Side-chain changes in a minibinder against GrpE 2

The starting design is a 75-residue helical minibinder that lays its second and third helices against a helical surface of protein GrpE 2 from Buchnera aphidicola subsp. Acyrthosiphon pisum. Every structure here is computed, and every binding outcome is inferred from those models rather than measured.

Target sequence: MDNKENKLDEKKIFKNNKIEEKKENLIDAITVQNQKIENLKLKLLQNQKKINDIELRKLANIENIKKNTEEKIEKIKKTEIERFLKSIIPVIDSLEDILNLSTTVDIKDQPIIKGIELTLESLLNILNKLGVKIEGQKNKVFNPDIHELVSRELSKETLPNHVISVNKKGFTFNKIVLRKASVIVAEN

Starting binder: SRLLTPEERREAFEEIAEFAEELQRSDSEEARELGRAILRLARAIREGEVSAEIVRFFARALRRLREAVRRFRRR

A model of the two together, with the target as the first chain:
């Protein structure tokens, strides 16, 4: 029985067992790192999905704000145009009053009357290009939505309940009545 | 109704022409056309025998128009 050989064999076995133990520890450490790496990869994917979702919601919110802002701007533009048009109506009335007076009074101011006519014509053309419709026309049926009754008069030339004459023009802008026409209507 | 004096005609011309020149600087062809019509009127006031009442009434109407145009352009 060789005690020297048995001790050498035990030392070799102990050394191999230590090597296998270190090898198993390294494999376990690699496995733990690989699991940690996979968990971090999953977390990165989840975070990327969260970022993408946030970005999509942000873009949707931006589009909603943009749409709402555009709607508000259009409403303000409409209101400001209506205010402007309402402020022009008295100017038109004044110019028409001057021209009506000039036809009933002997006025030597022929060039000035022509100038007033051209100014009124240009102003009415501007209103028409802005979408303003002139209301109040002879021989139209009286319509209380766009006409204001001044009086009723007997007429042989005009059908009953039709406009005989227009005292002041009416105006509408995109179906909004800026002012009703002041009219005289035939009595029946 | 009384005619304007030469000084009154000059003052009316200057006020009306100033507005006409303002309109002629507009980007809008329609506003420039209106300005040309108003300038023709200003010249007619300067050159003719003109009722003071008619000119004052017209000048008042033009001041309202000028104010309305200025408010609209300010946006």
């Amino acid at each position: 029985m060789d005690n020297k050989e048995n001790k050498l064999d035990e030392k070799k076995i102990f050394k191999n067992n230590k090597i296998e133990e270190k090898k198993e520890n390294l494999i376990d450490a690699i496995t733990v790192q690989n699991q940690k790496i996979e968990n971090l990869k999953l977390k990165l994917l989840q975070n990327q999905k969260k970022i993408n979702d946030i970005e999509l919601r942000k873009l949707a919110n931006i589009e909603n704000i943009k749409k709402n802002t555009e709607e508000k701007i259009e409403k303000i533009k409409k209101t400001e145009i209506e205010r402007f048009l309402k402020s022009i109506i008295p100017v038109i009335d004044s110019l028409e009053d001057i021209l009506n007076l000039s036809t009933t009074v002997d006025i030597k101011d022929q060039p000035i009357i022509k100038g007033i006519e051209l100014t009124l014509e240009s102003l009415l053309n501007i209103l028409n290009k802005l979408g303003v419709k002139i209301e109040g026309q002879k021989n139209k049926v009286f319509n209380p939505d766009i006409h204001e009754l001044v009086s009723r008069e007997l007429s042989k030339e005009t059908l009953p309940n039709h406009v005989i004459s227009v005292n002041k023009k009416g105006f509408t802008f995109n179906k909004i009545v800026l002012r009703k026409a002041s009219v005289i209507v035939a009595e029946n | 109704s009384r005619l304007l004096t030469p000084e009154e005609r000059r003052e009316a011309f200057e006020e009306i022409a100033e507005f006409a020149e303002e309109l002629q600087r507009s980007d809008s062809e329609e506003a420039r056309e209106l300005g040309r019509a108003i300038l023709r009127l200003a010249r007619a006031i300067r050159e003719g025998e003109v009722s003071a009442e008619i000119v004052r009434f017209f000048a008042r109407a033009l001041r309202r128009l000028r104010e309305a145009v200025r408010r609209f352009r300010r946006r």

On binder helix 2, Glu30, Leu34, Ile38, Leu41 and Ile45 follow the target from Lys129 back to Ile112. In the next loop, Val50 meets target Ile112, and Ser51 makes a backbone hydrogen bond with target Asp109. On helix 3, Phe57, Phe58, Leu65, Ala68, Val69 and Phe72 cover mainly the hydrophobic stretch from target Ile81 to Ile98. Each mutant is built on and compared with the baseline, the best design so far.

What does Arg40Met/Val50Glu do to affinity? It reduces predicted affinity. In the baseline, Arg40 lies against target Leu118 and Val50 against target Ile112, but the mutant cannot be placed reliably. A carboxylate may be unwelcome beside target Ile112 and Asp109, although either mutation could be responsible.

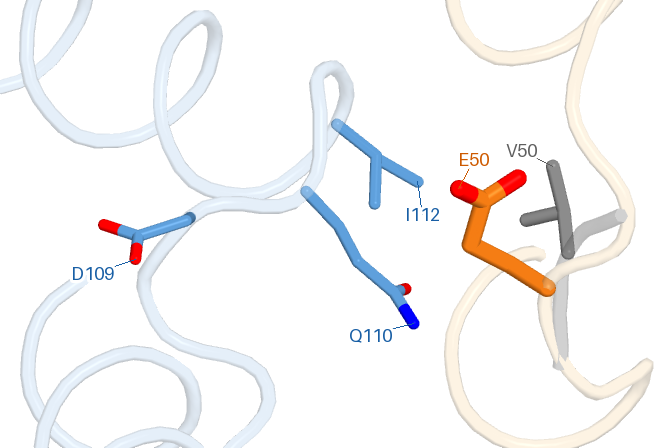
Val50Glu is shown near target Asp109, Gln110 and Ile112, with the old side chain gray, the new one orange and target residues blue. The close-ups each come from a single predicted structure, whose polar contacts are dashed; the text follows the consensus of the predictions, so the two can differ.

Compared with the baseline, does Gln24Met improve binding? Yes, predicted binding improves, and this mutant becomes the baseline. Position 24, on helix 1, makes no consistent target contact with either side chain. Binder Ile54 gains a contact with target Val105, but the contacts offer no direct explanation.

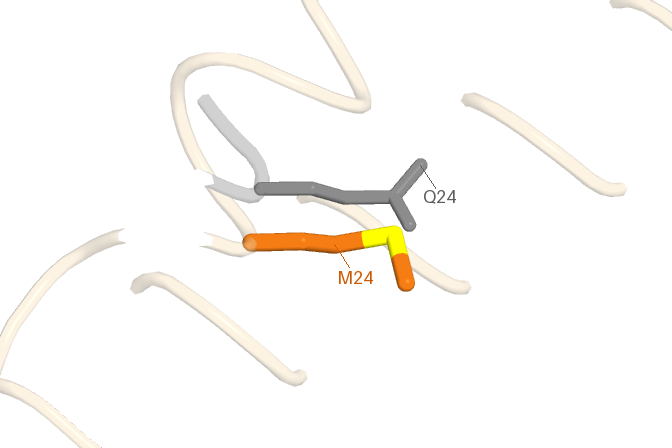
Gln24Met is shown with no target residue close enough to draw.

Is Leu65Ala tolerated without loss of affinity? No, predicted affinity falls sharply. Leu65 reaches from helix 3 toward target Ile88 and Val91, and with alanine no dependable binding arrangement emerges. A methyl group is probably too short to cover this hydrophobic patch.

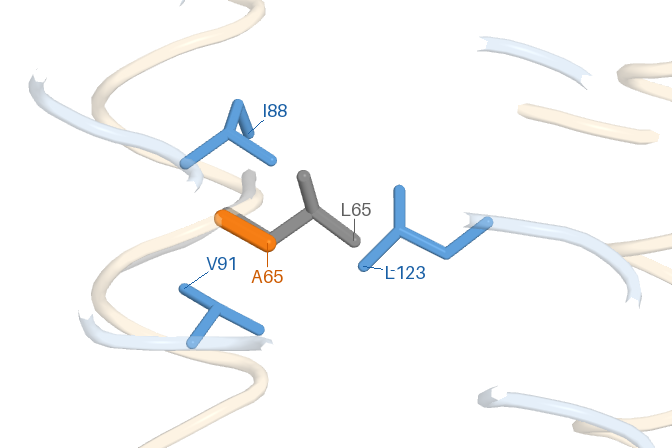
Leu65Ala is shown with target Ile88, Val91 and Leu123.

Is Glu33Leu/Ser51Asp positive, negative or null for affinity? Strongly negative, by prediction. Glu33 on helix 2 only grazes target Ser122, while Ser51 makes the backbone hydrogen bond with target Asp109, and the mutant's position on the target is uncertain. Repulsion between the new aspartate and target Asp109 is plausible, but neither mutation is tested alone.

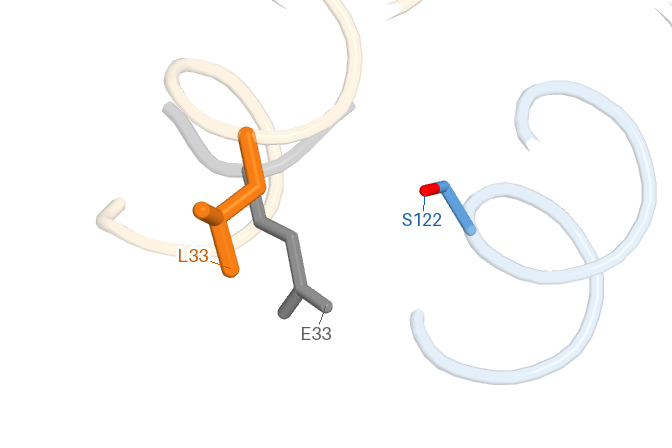
Glu33Leu is shown beside target Ser122.

Would Leu65Val/Ala68Met bind better or worse than the baseline? Far worse, the modelling suggests. Leu65 meets target Ile88 and Val91, and Ala68 meets target Phe84, whereas the mutant yields no trustworthy complex. Valine is shorter than leucine and less suited to a helix, and methionine may crowd the aromatic ring, so either could contribute.

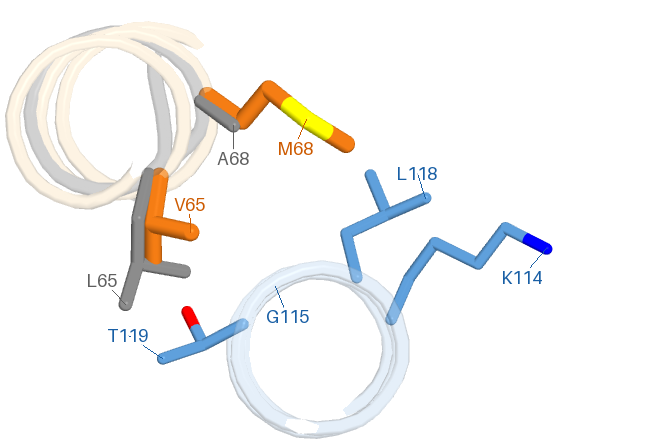
Leu65Val/Ala68Met is shown with the old binder laid onto the new pose, near target Lys114, Gly115, Leu118 and Thr119.

Is Val50Ala affinity-enhancing, affinity-reducing or affinity-neutral? It is predicted to be enhancing and is carried forward. Valine rests against target Ile112, whereas alanine just brushes target Asp109 and Ile112, and binder Leu34 loses contact with target Leu123. Reduced contact does not explain a gain, though a smaller residue may let the loop settle more comfortably.

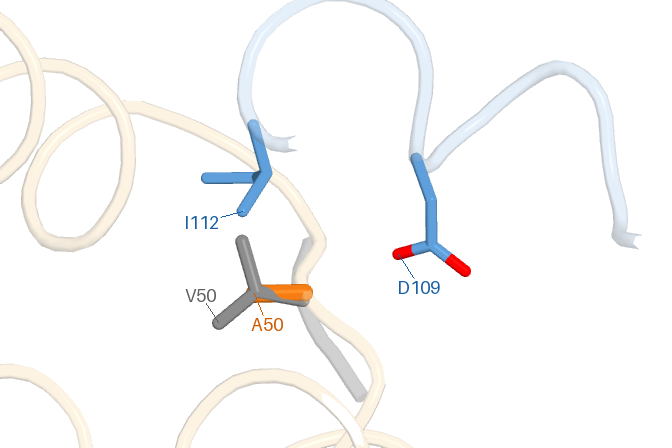
Val50Ala is shown with target Asp109 and Ile112.

What does Ile38Asp do to affinity? It greatly reduces computed affinity. Ile38 on helix 2 sits against target Thr119, and the aspartate mutant finds no convincing placement. Burying a charge where a hydrophobic side chain lay probably costs both packing and favorable interactions with water.

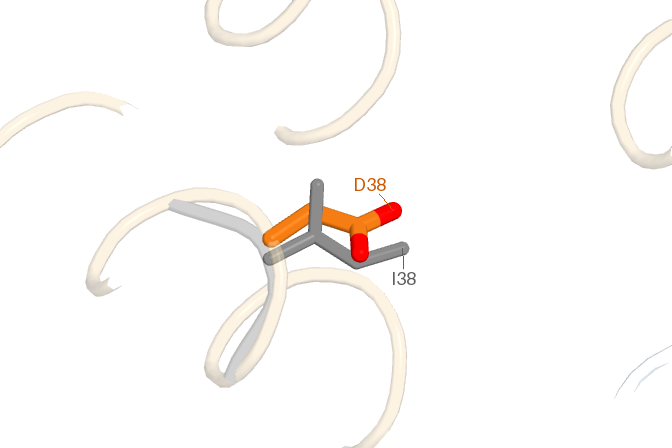
Ile38Asp is shown with the old binder laid onto the new pose and no target residue near enough to draw.

Does Ala61Phe improve on the baseline's binding? No, predicted binding declines steeply. Ala61 on helix 3 lightly touches target Val91, Ser94 and Leu95, and with phenylalanine the binder no longer docks reliably. Light contact need not mean spare room, and the ring probably forces the helices apart.

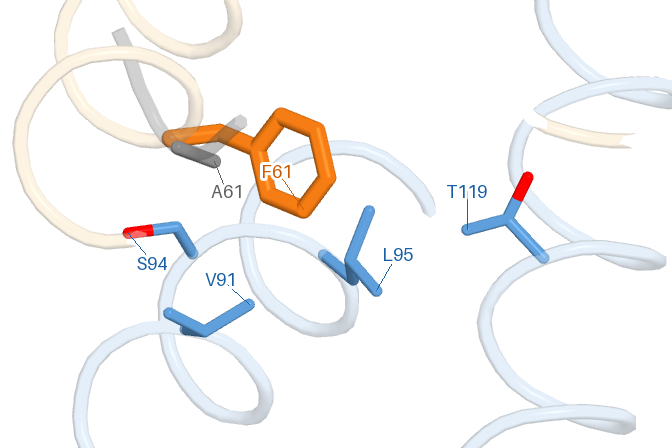
Ala61Phe is shown with target Val91, Ser94, Leu95 and Thr119.

Is Phe57Arg/Phe72Arg tolerated without loss of affinity? Yes, predicted affinity is about unchanged, and the baseline stays. Arg57 still lies against target Ile98, presumably through its hydrocarbon stem, while Arg72 keeps target Phe84 but gives up Ile81. Binder Arg64 gains a hydrogen bond to target Ser94, and binder Leu3 and Val69 lose target Lys108 and Phe84, respectively. These changes may offset one another.

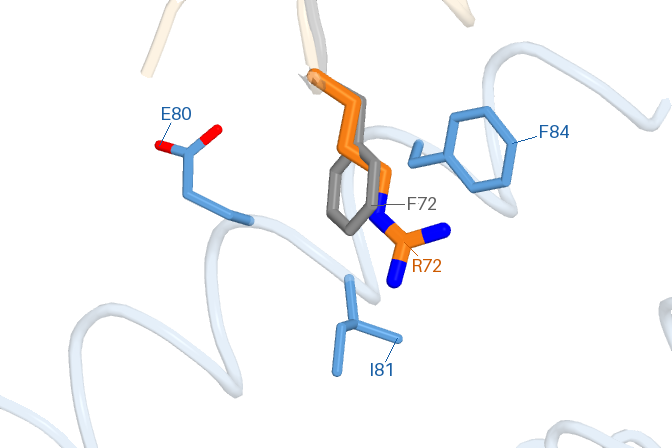
Phe72Arg is shown with target Glu80, Ile81 and Phe84.

Does Arg64Thr rate as positive, negative or null? Most likely null for predicted affinity, so it is not kept. This helix 3 position trades target Pro90 for Val91. Binder Phe57 picks up target Asp97 while binder Val69 loses target Phe84, which looks like an even exchange.

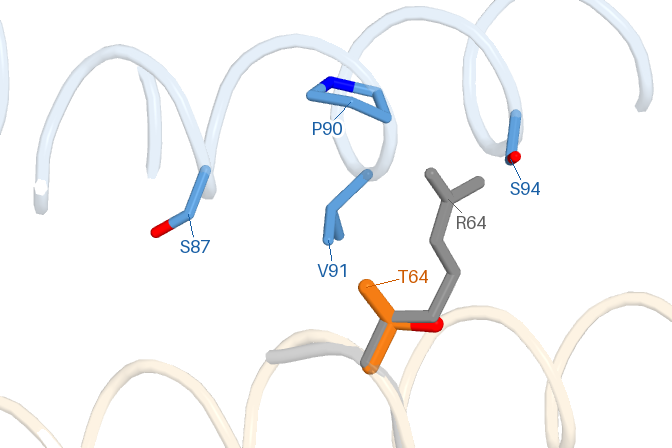
Arg64Thr is shown with target Ser87, Pro90, Val91 and Ser94.

Would Leu65Met bind better or worse than the baseline? Neither, as modelled binding is about the same, and leucine stays. Both side chains contact target Val91. Together with the alanine result, this suggests that the position needs a hydrophobic side chain with enough reach.

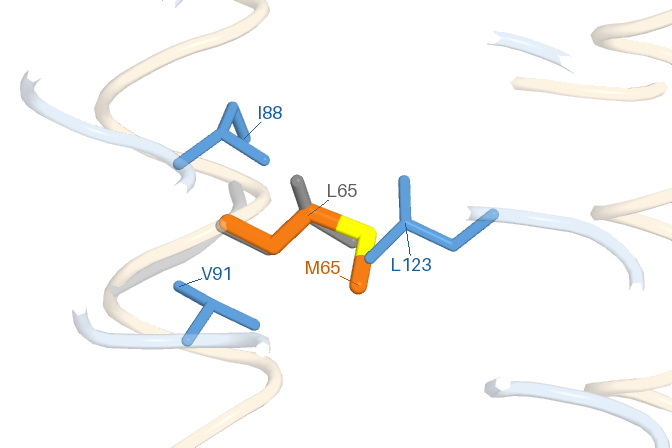
Leu65Met is shown with target Ile88, Val91 and Leu123.

Is Leu3Arg/Phe57Arg enhancing, reducing or neutral for affinity? It is enhancing in the prediction, and both mutations join the baseline. In the binder's opening loop, Leu3 leans on target Lys108, whereas Arg3 forms salt bridges with target Asp106 and Asp109. Position 57 keeps its contact with target Ile98, and binder Glu49 gains a salt bridge with target Lys108. The new charge pairs are a plausible cause, although neither mutation is tested by itself.

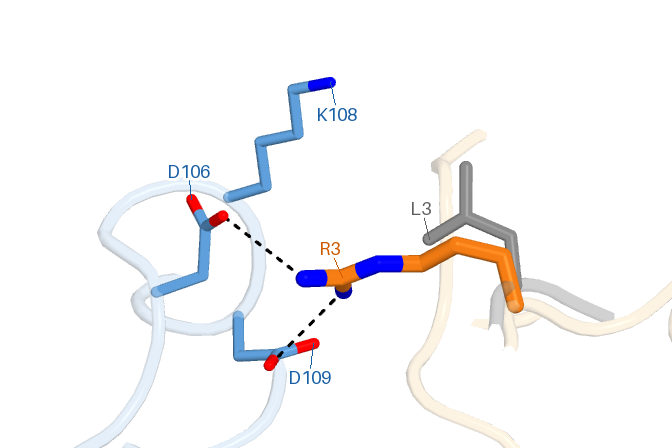
Leu3Arg is shown with target Asp106, Lys108 and Asp109.

What does Arg57Lys do to affinity? It leaves expected affinity about where it is, so arginine remains. Lysine also rests on target Ile98, and binder Ile54 adds a contact with target Ile113. Both side chains offer a long stem with a positive tip, which probably makes them interchangeable here.

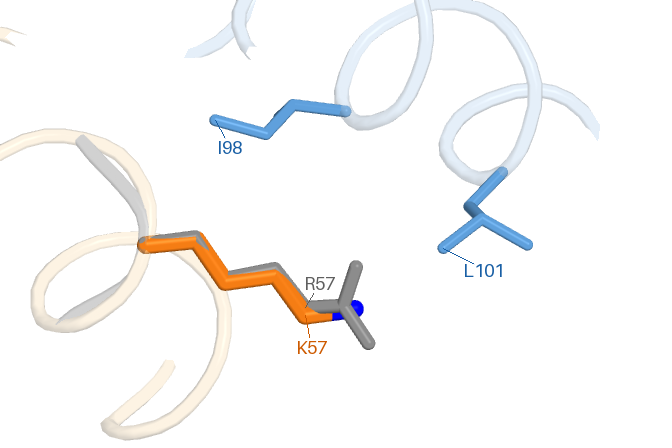
Arg57Lys is shown with target Ile98 and Leu101.

Does Phe58Val/Arg64Tyr improve binding over the baseline? No, predicted binding is on a par, and the pair is not adopted. Phe58 spans target Leu95, Ile116 and Thr119, of which valine keeps only Ile116. Position 64 shifts from target Pro90 to Ser87 and Val91. Binder Arg3 also gains target Lys108, and binder Ala37 gains target Leu118 and Thr119, so new packing may compensate for the lost ring.

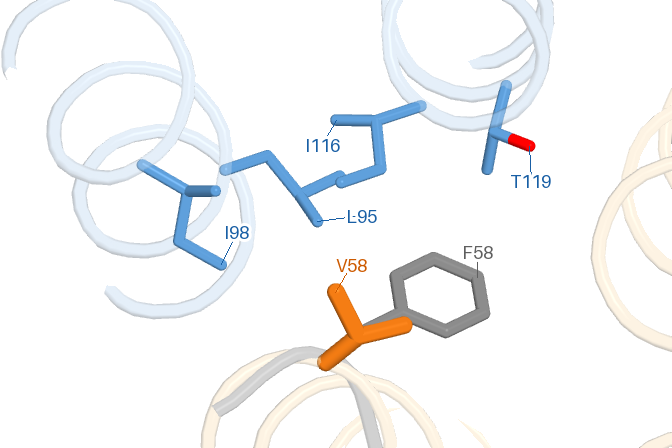
Phe58Val is shown with target Leu95, Ile98, Ile116 and Thr119.

Is Glu30Tyr tolerated without loss of affinity? Yes, computed affinity is about unchanged, and the baseline stands. Tyrosine preserves the packing against target Ile126 and Lys129 but loses the salt bridge to that lysine. Binder Leu34 loses its packing and backbone hydrogen bond with target Ser122, while binder Arg3 and Ile54 gain target Lys108 and Ile113, respectively. The salt bridge therefore appears replaceable.

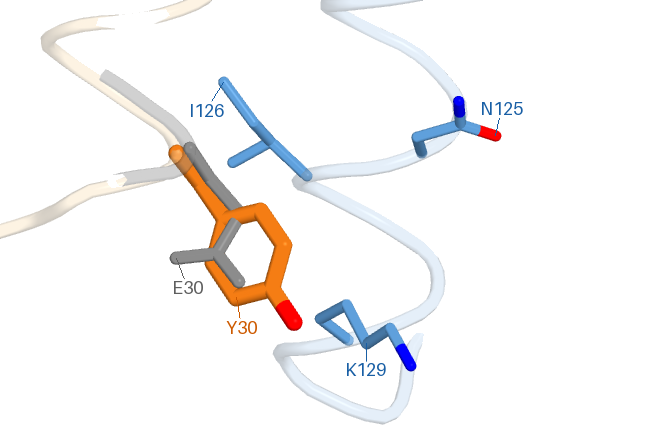
Glu30Tyr is shown with target Asn125, Ile126 and Lys129.

Is Arg57Val positive, negative or null for affinity? Most likely null, by prediction, and it is not carried forward. Valine still reaches target Ile98, suggesting that this contact needs neither length nor charge. Binder Leu34 shifts its packing from target Ser122 to Leu123, and binder Arg40 and Ala44 gain target Leu118 and Pro111, respectively.

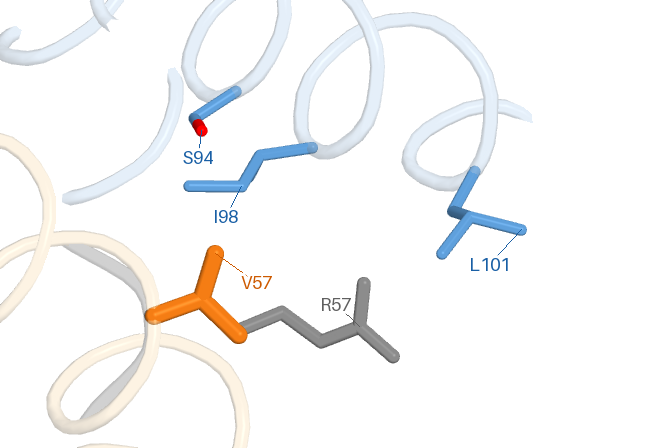
Arg57Val is shown with target Ser94, Ile98 and Leu101.

The best design overall carries Leu3Arg/Gln24Met/Val50Ala/Phe57Arg. It is predicted to bind far better than the start, and its interface is modelled with confidence.

Final binder: SRRLTPEERREAFEEIAEFAEELMRSDSEEARELGRAILRLARAIREGEASAEIVRRFARALRRLREAVRRFRRR

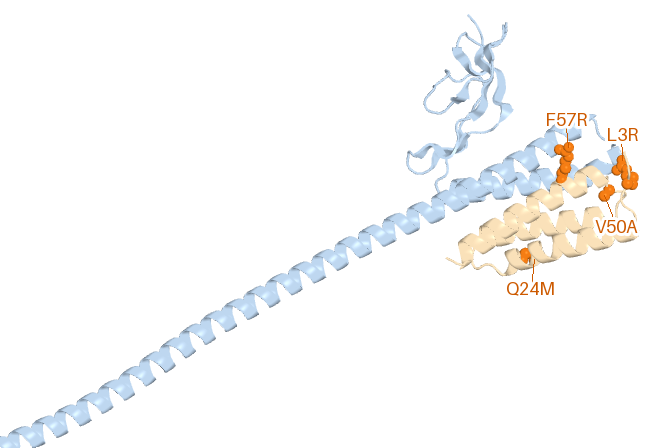
The whole final complex is shown with the target pale blue, the binder pale orange and the side chains that differ from the start as orange spheres.

Against this target, the predictions favor a hydrophobic face spread over two helices. Binder Leu34, Ile38, Leu41 and Ile45 follow the target from Ile126 to Ile112, while binder Phe58, Leu65, Ala68 and Phe72 cover target Leu95, Val91, Phe84 and Ile81. The clearest preferences are for isoleucine over aspartate at 38, a small residue at 61, and leucine or methionine at 65. Near target Asp106, Lys108 and Asp109, the favored design pairs charges through binder Arg3 and Glu49, with a small Ala50 and the backbone hydrogen bond of Ser51. Methionine is favored at binder position 24 for reasons the contacts leave open.

Binder positions 30, 57 and 64 accept varied side chains, and 58 and 72 tolerate the paired changes tried. The predictions argue against burying a charge at 38, adding bulk at 61 or shortening 65, and, less certainly, against placing acids at 50 or 51 beside target Asp109.